# Mutations in an antibody Fv modelled against a YtzH-like protein

The target is a YtzH-like protein from Bacillales, possibly a single domain of it. The site is mostly helical and mixes polar side chains with hydrophobic ones.

Target sequence: MPLNEQHQLTILQDILKNHQVDCCGTVSECQQLERLIQSLIGNQQVDEQMKNTLMDVYNYSLNAQNSKNMDDHINQHQDRLSMWIDDLNNYNMT

Starting Fv: VH: EVQLEESGPELVKPGASVKISCKASGYTFKDYDINWLRQKPGQGLEWIGWVSTRYSLNNEKFKDKATLTADTSSSIVYMHLSSLTSDDNAVYFCTRENELGPFAYWGEGTLLTVSS VL: DILMTQTPLSLPVSLGDQASISCRSSQSLSSYFGINRLEWYLQKPGQSPTLLIYKASNRDSGVPDRFSGSGSGTDFTLKISRVEAEDLGVYYCFQDFQDPLTFGAGTKLEVK

The two are predicted to dock like this:
Amino acid sequence: MPLNEQHQLTILQDILKNHQVDCCGTVSECQQLERLIQSLIGNQQVDEQMKNTLMDVYNYSLNAQNSKNMDDHINQHQDRLSMWIDDLNNYNMT
Amino acid sequence: EVQLEESGPELVKPGASVKISCKASGYTFKDYDINWLRQKPGQGLEWIGWVSTRYSLNNEKFKDKATLTADTSSSIVYMHLSSLTSDDNAVYFCTRENELGPFAYWGEGTLLTVSS
Amino acid sequence: DILMTQTPLSLPVSLGDQASISCRSSQSLSSYFGINRLEWYLQKPGQSPTLLIYKASNRDSGVPDRFSGSGSGTDFTLKISRVEAEDLGVYYCFQDFQDPLTFGAGTKLEVK
Repeated sequence: MPLNEQHQLTILQDILKNHQVDCCGTVSECQQLERLIQSLIGNQQVDEQMKNTLMDVYNYSLNAQNSKNMDDHINQHQDRLSMWIDDLNNYNMT
Repeated sequence: EVQLEESGPELVKPGASVKISCKASGYTFKDYDINWLRQKPGQGLEWIGWVSTRYSLNNEKFKDKATLTADTSSSIVYMHLSSLTSDDNAVYFCTRENELGPFAYWGEGTLLTVSS
Repeated sequence: DILMTQTPLSLPVSLGDQASISCRSSQSLSSYFGINRLEWYLQKPGQSPTLLIYKASNRDSGVPDRFSGSGSGTDFTLKISRVEAEDLGVYYCFQDFQDPLTFGAGTKLEVK
């Protein structure tokens, strides 16, 4: 994977990890998740399983920024956040 | 009332570096990224990148030109531009997204002039 | 990178005329859930851009209803039903669908 795309994936993972650990997030973080995911999906080096995970995270970020209480939304997705982080960590970049 | 206050105009020599600042007020600084754009004379707008208290991402075009940092204690975002040439002559804007996503709050712009 | 093509680049009008500006993107700006990530800005000389329309068709607070945005996917239009002197300047379309974020080249609305 090109270095810029590795950097984008790292930021994506760090945002999700911080949502999981801190149980809070920001509107800007959700907006960045959306743009990062759109950029990564546009890259043809990302396989179908990873695209499906990214689309799930995309939906999560859209619903989070539109929710009345973002912290509640994040807390309700703790199991999914754990699964998505594991999927992204298991993604073989080599 | 959200306000972004940019540093004043810069006149520099070719090969120098410059650091442009954007002081944010009227909101919780950590909750929103600051984006930087440039506008060359008589031309349109180009996105340089974004920076938050935790993260930054540059447009690949600017990865060797611009470095974006944030100082949480002062609520100031900085853009460091290196190896300046006349191609870097532009007005540089900082801007913040509103809660719906679009850039709604803008600095007044910083004019950079690299003397030939 | 998503290429944003505006037409026309210059639009001379008489005050009171209708004006129509086109923006085409090199790929769809419609998100997975159907939200078009397309904005319109007005920049007056010596000023910062001002948000007019977000997500293709929503007017920002305080923007007069003579401004309307429409379109989806790759084809978008900004219309001004009756041009006033305060509407003169350069109009930009902008995509925040994916990085790098990109603008159209601009359309200068000016008195003929």

All structures and binding outcomes are computed predictions, untested by experiment. Numbering is sequential along each chain; binder residues are marked VH or VL, and unmarked residues belong to the target. Each variant is compared with its parent, the best design so far.

## 1. VL positions 30 and 31

VL p.Ser30Val + p.Ser31Asn replaces two CDR-L1 serines, the first without lasting target contact and the second grazing Gln38 and Tyr58. Predicted affinity is essentially unchanged. The new residues remain just as peripheral, which probably explains the tolerance.

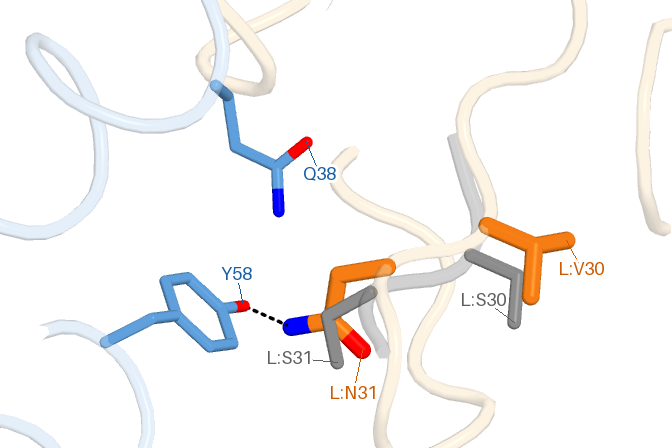
VL p.Ser30Val + p.Ser31Asn is shown near Gln38 and Tyr58, with old side chains gray, new ones orange and target residues blue. Only one of the repeated predictions is pictured each time, with dashes for its possible hydrogen bonds; the text follows the consensus of the predictions, so the two can differ.

## 2. VH positions 31 and 54

VH p.Asp31Ser + p.Arg54Lys alters a CDR-H1 aspartate that rests on Thr26 and hydrogen-bonds to it through backbone, and a CDR-H2 arginine that contacts Asn18 and pairs with Asp22. Predicted binding stays about level. Both packing contacts disappear, but the backbone bond and salt bridge survive, suggesting that these matter more.

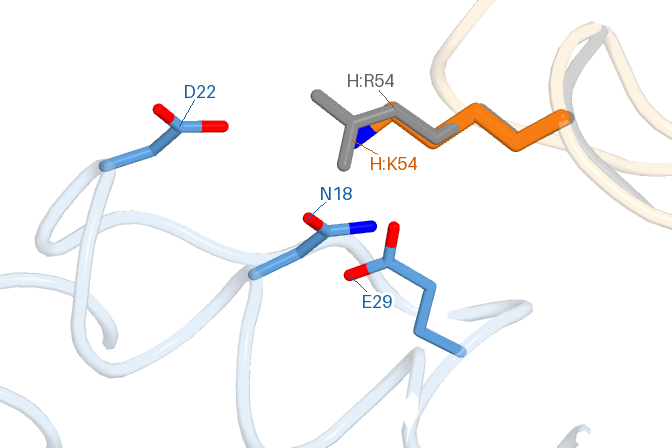
VH p.Arg54Lys is shown with Asn18, Asp22 and Glu29.

## 3. VH position 98

VH p.Asn98Ser shortens a CDR-H3 residue that makes a backbone hydrogen bond to Gln31. Predicted affinity holds steady. Serine keeps the bond, which apparently does not require the asparagine side chain.

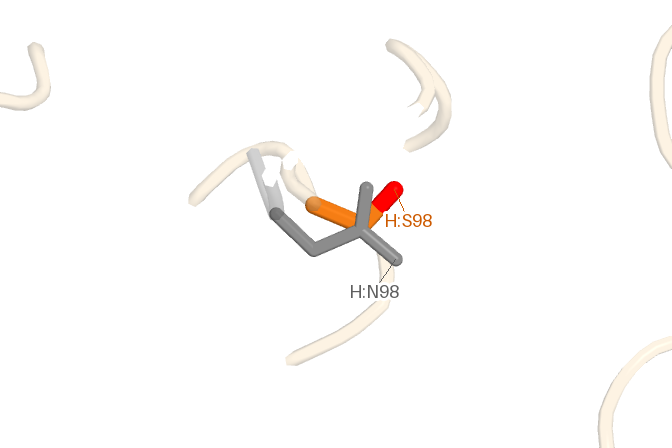
VH p.Asn98Ser is shown with no target residue close enough to draw.

## 4. VH position 57 and VL position 33

VH p.Leu57Trp + VL p.Phe33Leu changes a CDR-H2 leucine lying against Gln8 and Ile11, and a CDR-L1 phenylalanine against Tyr58, Asn59 and Leu62. The variant matches its parent in predicted affinity. VH Trp57 retains only Ile11, and VL Leu33 only Leu62. These hydrophobic contacts may suffice, although opposing effects could cancel.

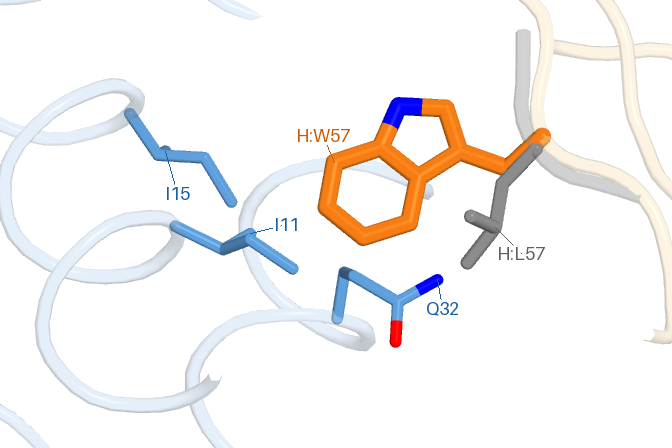
VH p.Leu57Trp is shown with Ile11, Ile15 and Gln32, the old binder superposed on the new pose.

## 5. VH position 32 and VL position 101

VH p.Tyr32Pro + VL p.Leu101Tyr replaces a CDR-H1 tyrosine touching Val27 and a CDR-L3 leucine touching Arg35. Predicted affinity decreases. The complex cannot be placed reliably, so new contacts are unknown. Proline may distort its loop, or tyrosine may crowd Arg35, but neither mutation is tested alone.

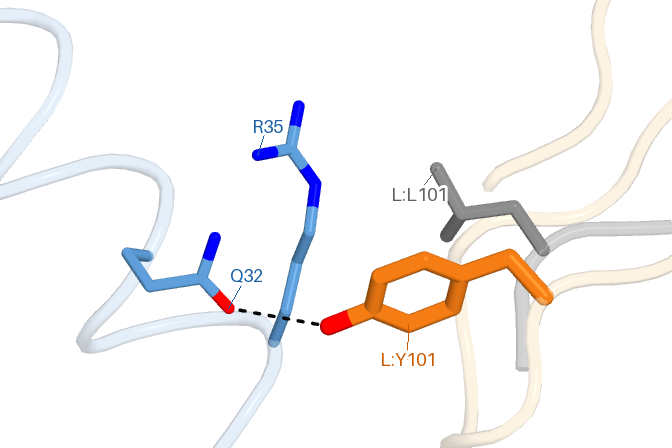
VL p.Leu101Tyr is shown with Gln32 and Arg35.

## 6. VL position 31

VL p.Ser31Asp puts a negative charge where serine only brushes Gln38 and Tyr58. Predicted binding is comparable to the parent's. VL Asp31 and VL Arg37 both gain hydrogen bonds to Tyr58. Such bonds at an interface edge may do little more than replace bonds to water.

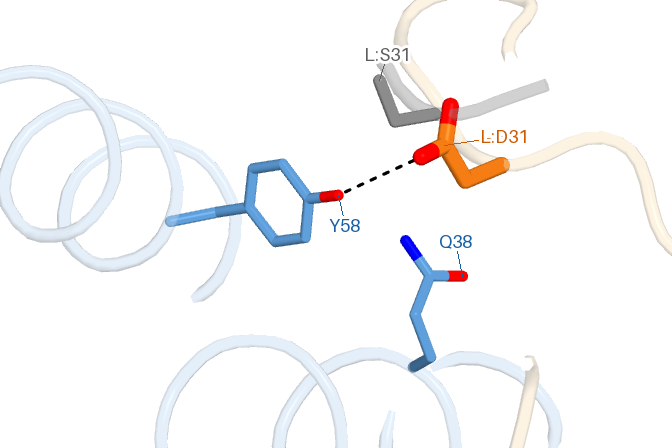
VL p.Ser31Asp is shown with Gln38 and Tyr58.

## 7. VH position 97 and VL position 99

VH p.Glu97Tyr + VL p.Asp99Ser removes CDR3 acids that each form a salt bridge with Arg35; the aspartate also makes a backbone hydrogen bond to Ser39. Predicted affinity shows no clear change. VH Tyr97 packs against and hydrogen-bonds to Arg35, while VL Ser99 keeps the Ser39 bond. VL Asp96 now pairs with Arg35, plausibly compensating for the lost charges.

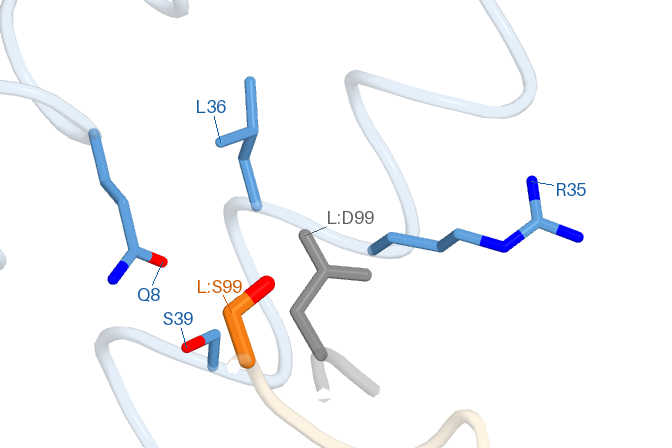
VL p.Asp99Ser is shown with Gln8, Arg35, Leu36 and Ser39.

## 8. VL position 99

VL p.Asp99Tyr places an aromatic ring in CDR-L3, where aspartate engages Arg35 and Ser39. Predicted affinity increases greatly, and this variant becomes the parent.

The tyrosine lies against Gln8, Arg35, Leu36 and Ser39, with backbone hydrogen bonds to Ser39 and Asn43. Elsewhere, VH Gly101 gains a backbone bond to Arg35 and VL Tyr32 reaches Ile41, while VH Trp50 leaves Ile11 and VL Leu101 leaves Arg35. The gain may reflect both the ring's coverage of the helix and this wider resettling.

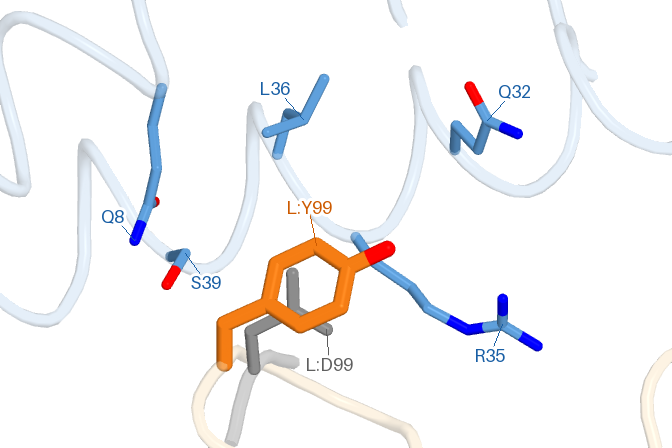
VL p.Asp99Tyr is shown with Gln8, Gln32, Arg35, Leu36 and Ser39.

## 9. VL positions 32 and 33

VL p.Tyr32Phe + p.Phe33Ser alters neighboring CDR-L1 rings, the first contacting Ile41, Met55 and Tyr58, the second Tyr58, Asn59 and Leu62. Predicted binding is stronger, so both mutations carry forward.

VL Phe32 keeps the tyrosine's partners and adds packing and a backbone hydrogen bond at Gln38. VL Ser33 only skims Tyr58 and Leu62. A smaller neighbor may let the ring settle into this largely hydrophobic patch, but the contributions are not separated.

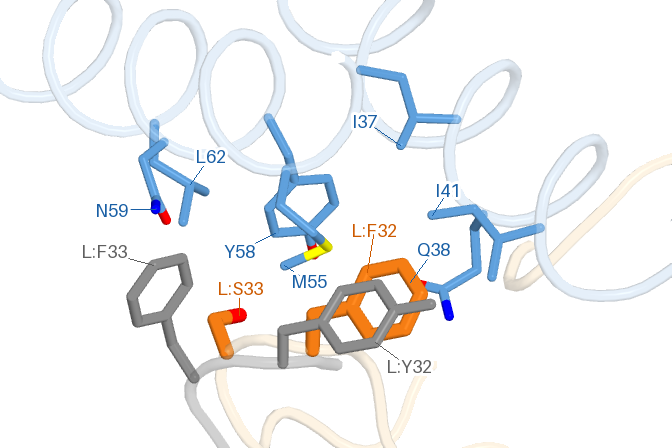
VL p.Tyr32Phe + p.Phe33Ser is shown with Gln38, Ile41, Met55, Tyr58 and Leu62.

## 10. VH position 100 and VL position 32

VH p.Leu100Ala + VL p.Phe32Tyr trims a CDR-H3 leucine that grazes Gln31 and restores the hydroxyl on the ring contacting Gln38, Ile41, Met55 and Tyr58. Predicted affinity remains similar. VH Ala100 makes no persistent contact. VL Tyr32 preserves the packing, with its backbone bond now going to Tyr58 instead of Gln38, so either ring appears to fit.

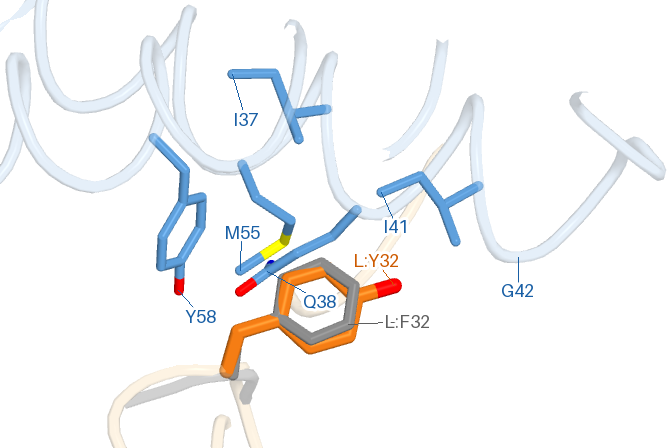
VL p.Phe32Tyr is shown with Gln38, Ile41, Met55 and Tyr58.

## 11. VL position 31

VL p.Ser31Asn revisits the serine at the fringe of Gln38 and Tyr58. There is no appreciable shift in predicted affinity. Asparagine hydrogen-bonds to Tyr58, while VL Arg37 loses a salt bridge with Glu34. As with aspartate, an added bond here seems to bring little net benefit.

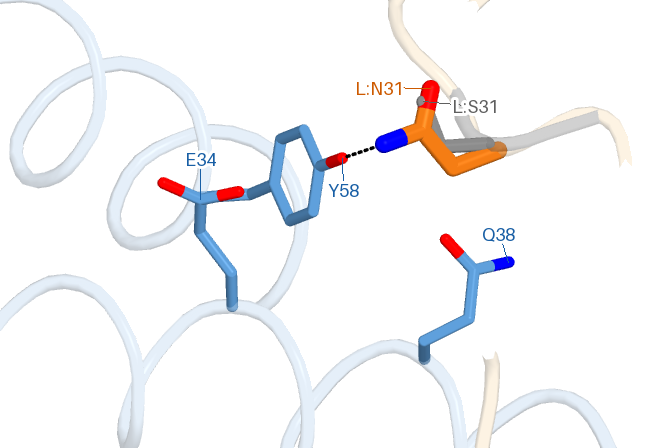
VL p.Ser31Asn is shown with Glu34, Gln38 and Tyr58.

## 12. VL position 32

VL p.Phe32Glu substitutes an acid for the ring that bonds through backbone to Gln38 and sits against Gln38, Ile41, Met55 and Tyr58. Predicted affinity is lower. Glutamate retains only Met55, and VH Glu99 loses its backbone bond to Gln31. A carboxylate is costly to strip of water and probably covers this patch poorly.

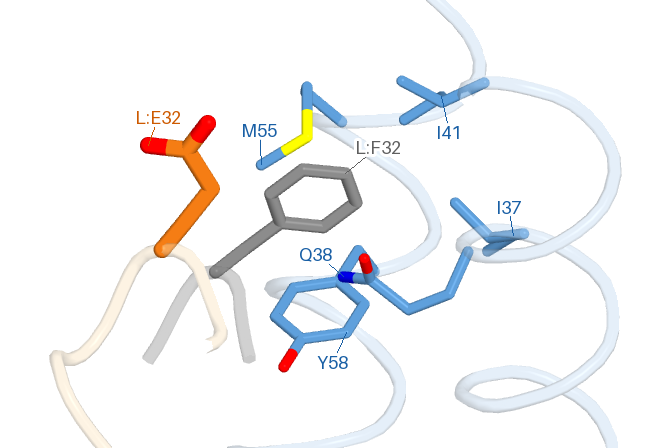
VL p.Phe32Glu is shown with Ile37, Gln38, Ile41, Met55 and Tyr58.

## 13. VL position 99

VL p.Tyr99Ser removes the ring lying along Arg35, Leu36 and Ser39, at a residue with backbone bonds to Ser39 and Asn43. Predicted binding is about as strong as before. Serine scarcely reaches Ser39, but VH Asp33 gains contact with Ser28, VH Trp50 a hydrogen bond to Gln32, and VL Phe32 a backbone bond to Tyr58. These may compensate, although the contacts do not fully explain why a ring so helpful in variant 8 is dispensable here.

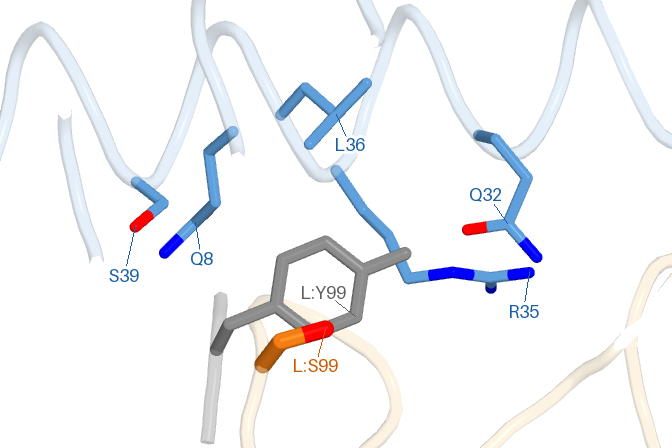
VL p.Tyr99Ser is shown with Gln8, Gln32, Arg35, Leu36 and Ser39.

## 14. VH position 101 and VL position 32

VH p.Gly101Pro + VL p.Phe32Asn changes a CDR-H3 glycine in marginal contact with Gln31 and Arg35, and the ring spanning Gln38, Ile41, Met55 and Tyr58. Predicted binding is weaker. VH Pro101 has no stable contact, VL Asn32 keeps only Met55, and VL Tyr99 loses its Ser39 packing and Asn43 bond. The resemblance to variant 12 implicates the missing ring, though proline may contribute.

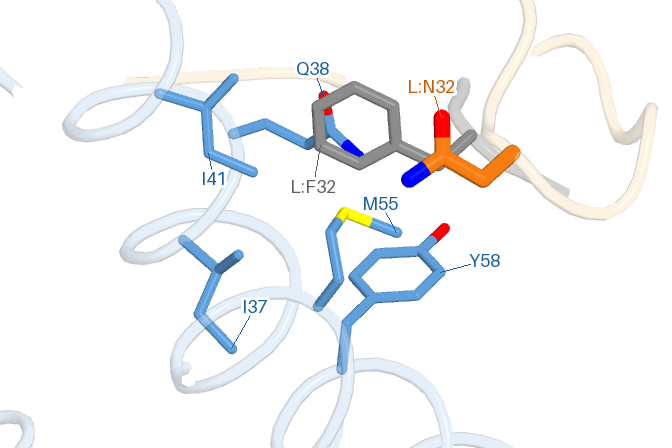
VL p.Phe32Asn is shown with Ile37, Gln38, Ile41, Met55 and Tyr58.

## 15. VL positions 96 and 98

VL p.Asp96Gln + p.Gln98His replaces a CDR-L3 aspartate that holds Arg35 by a salt bridge and a backbone bond, and a glutamine that touches Ser39 and hydrogen-bonds to Asn43. Predicted affinity decreases. VL Gln96 offers Arg35 only a neutral hydrogen bond. VL His98 contacts Gln38 and Ser39 and bonds to the Gln38 backbone instead of Asn43, while VL Phe32 loses its own Gln38 bond. Either the lost charge or the rearranged bonds could be responsible.

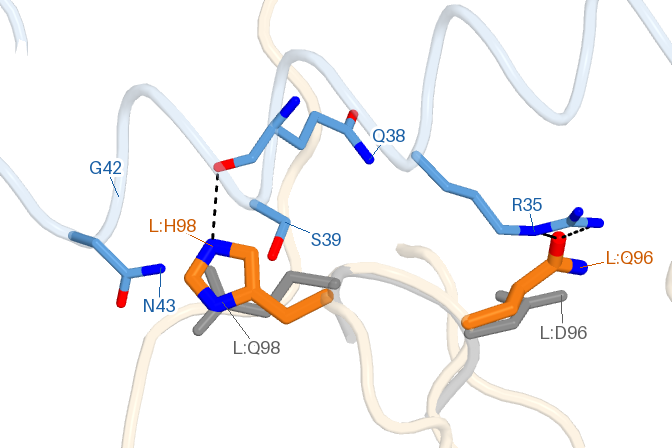
VL p.Asp96Gln + p.Gln98His is shown with Arg35, Gln38, Ser39 and Asn43.

## 16. VH position 32 and VL position 97

VH p.Tyr32Trp + VL p.Phe97Leu enlarges a CDR-H1 ring that now only brushes Ser28, and shrinks a CDR-L3 residue resting on Gln38. Predicted affinity is higher, and both mutations are kept. VH Trp32 packs against Val27 and Ser28, VL Leu97 maintains the Gln38 contact, and VL Phe32 extends to Ile37. The broader indole, a closer VL fit, or both may account for the gain.

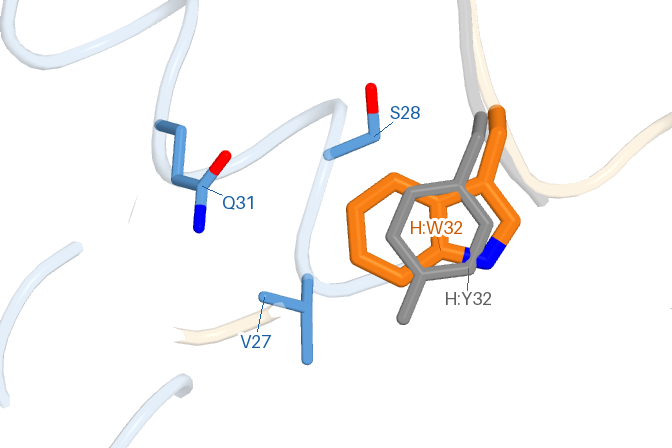
VH p.Tyr32Trp is shown with Val27, Ser28 and Gln31.

## What the predictions favor

Variant 16 is the best design, combining VH p.Tyr32Trp with VL p.Tyr32Phe + p.Phe33Ser + p.Phe97Leu + p.Asp99Tyr. Its interface is modelled with confidence, and its predicted affinity is far higher than the starting Fv's.

Final Fv: VH: EVQLEESGPELVKPGASVKISCKASGYTFKDWDINWLRQKPGQGLEWIGWVSTRYSLNNEKFKDKATLTADTSSSIVYMHLSSLTSDDNAVYFCTRENELGPFAYWGEGTLLTVSS VL: DILMTQTPLSLPVSLGDQASISCRSSQSLSSFSGINRLEWYLQKPGQSPTLLIYKASNRDSGVPDRFSGSGSGTDFTLKISRVEAEDLGVYYCFQDLQYPLTFGAGTKLEVK

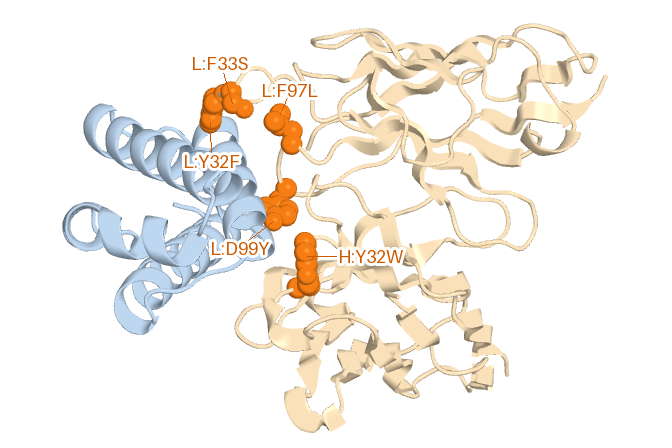
The final complex is shown with the target pale blue, the binder pale orange and side chains that differ from the start as orange spheres.

The predictions most clearly favor an aromatic ring at VL 32, covering Ile37, Gln38, Ile41, Met55 and Tyr58. Along Arg35, Leu36 and Ser39, tyrosine at VL 99 is preferred to aspartate, although serine is tolerated in a later parent. Arg35 keeps acidic partners in VH Glu97 and VL Asp96, and VL Gln98 bonds to Asn43. Tryptophan at VH 32 and the smaller residues at VL 33 and VL 97 are favored, with evidence only from paired mutations.

CDR-H2 supplies a positive charge at VH 54 for Asp22 and packing around Ile11 and Ile15 from VH Tyr55 and VH Leu57. Extra hydrogen bonds from VL 31 offer no clear predicted gain. The results argue against replacing the VL 32 ring with a charged or small polar side chain and, less conclusively, against proline at VH 32 or VH 101, tyrosine at VL 101, and giving up VL Asp96 and VL Gln98 together.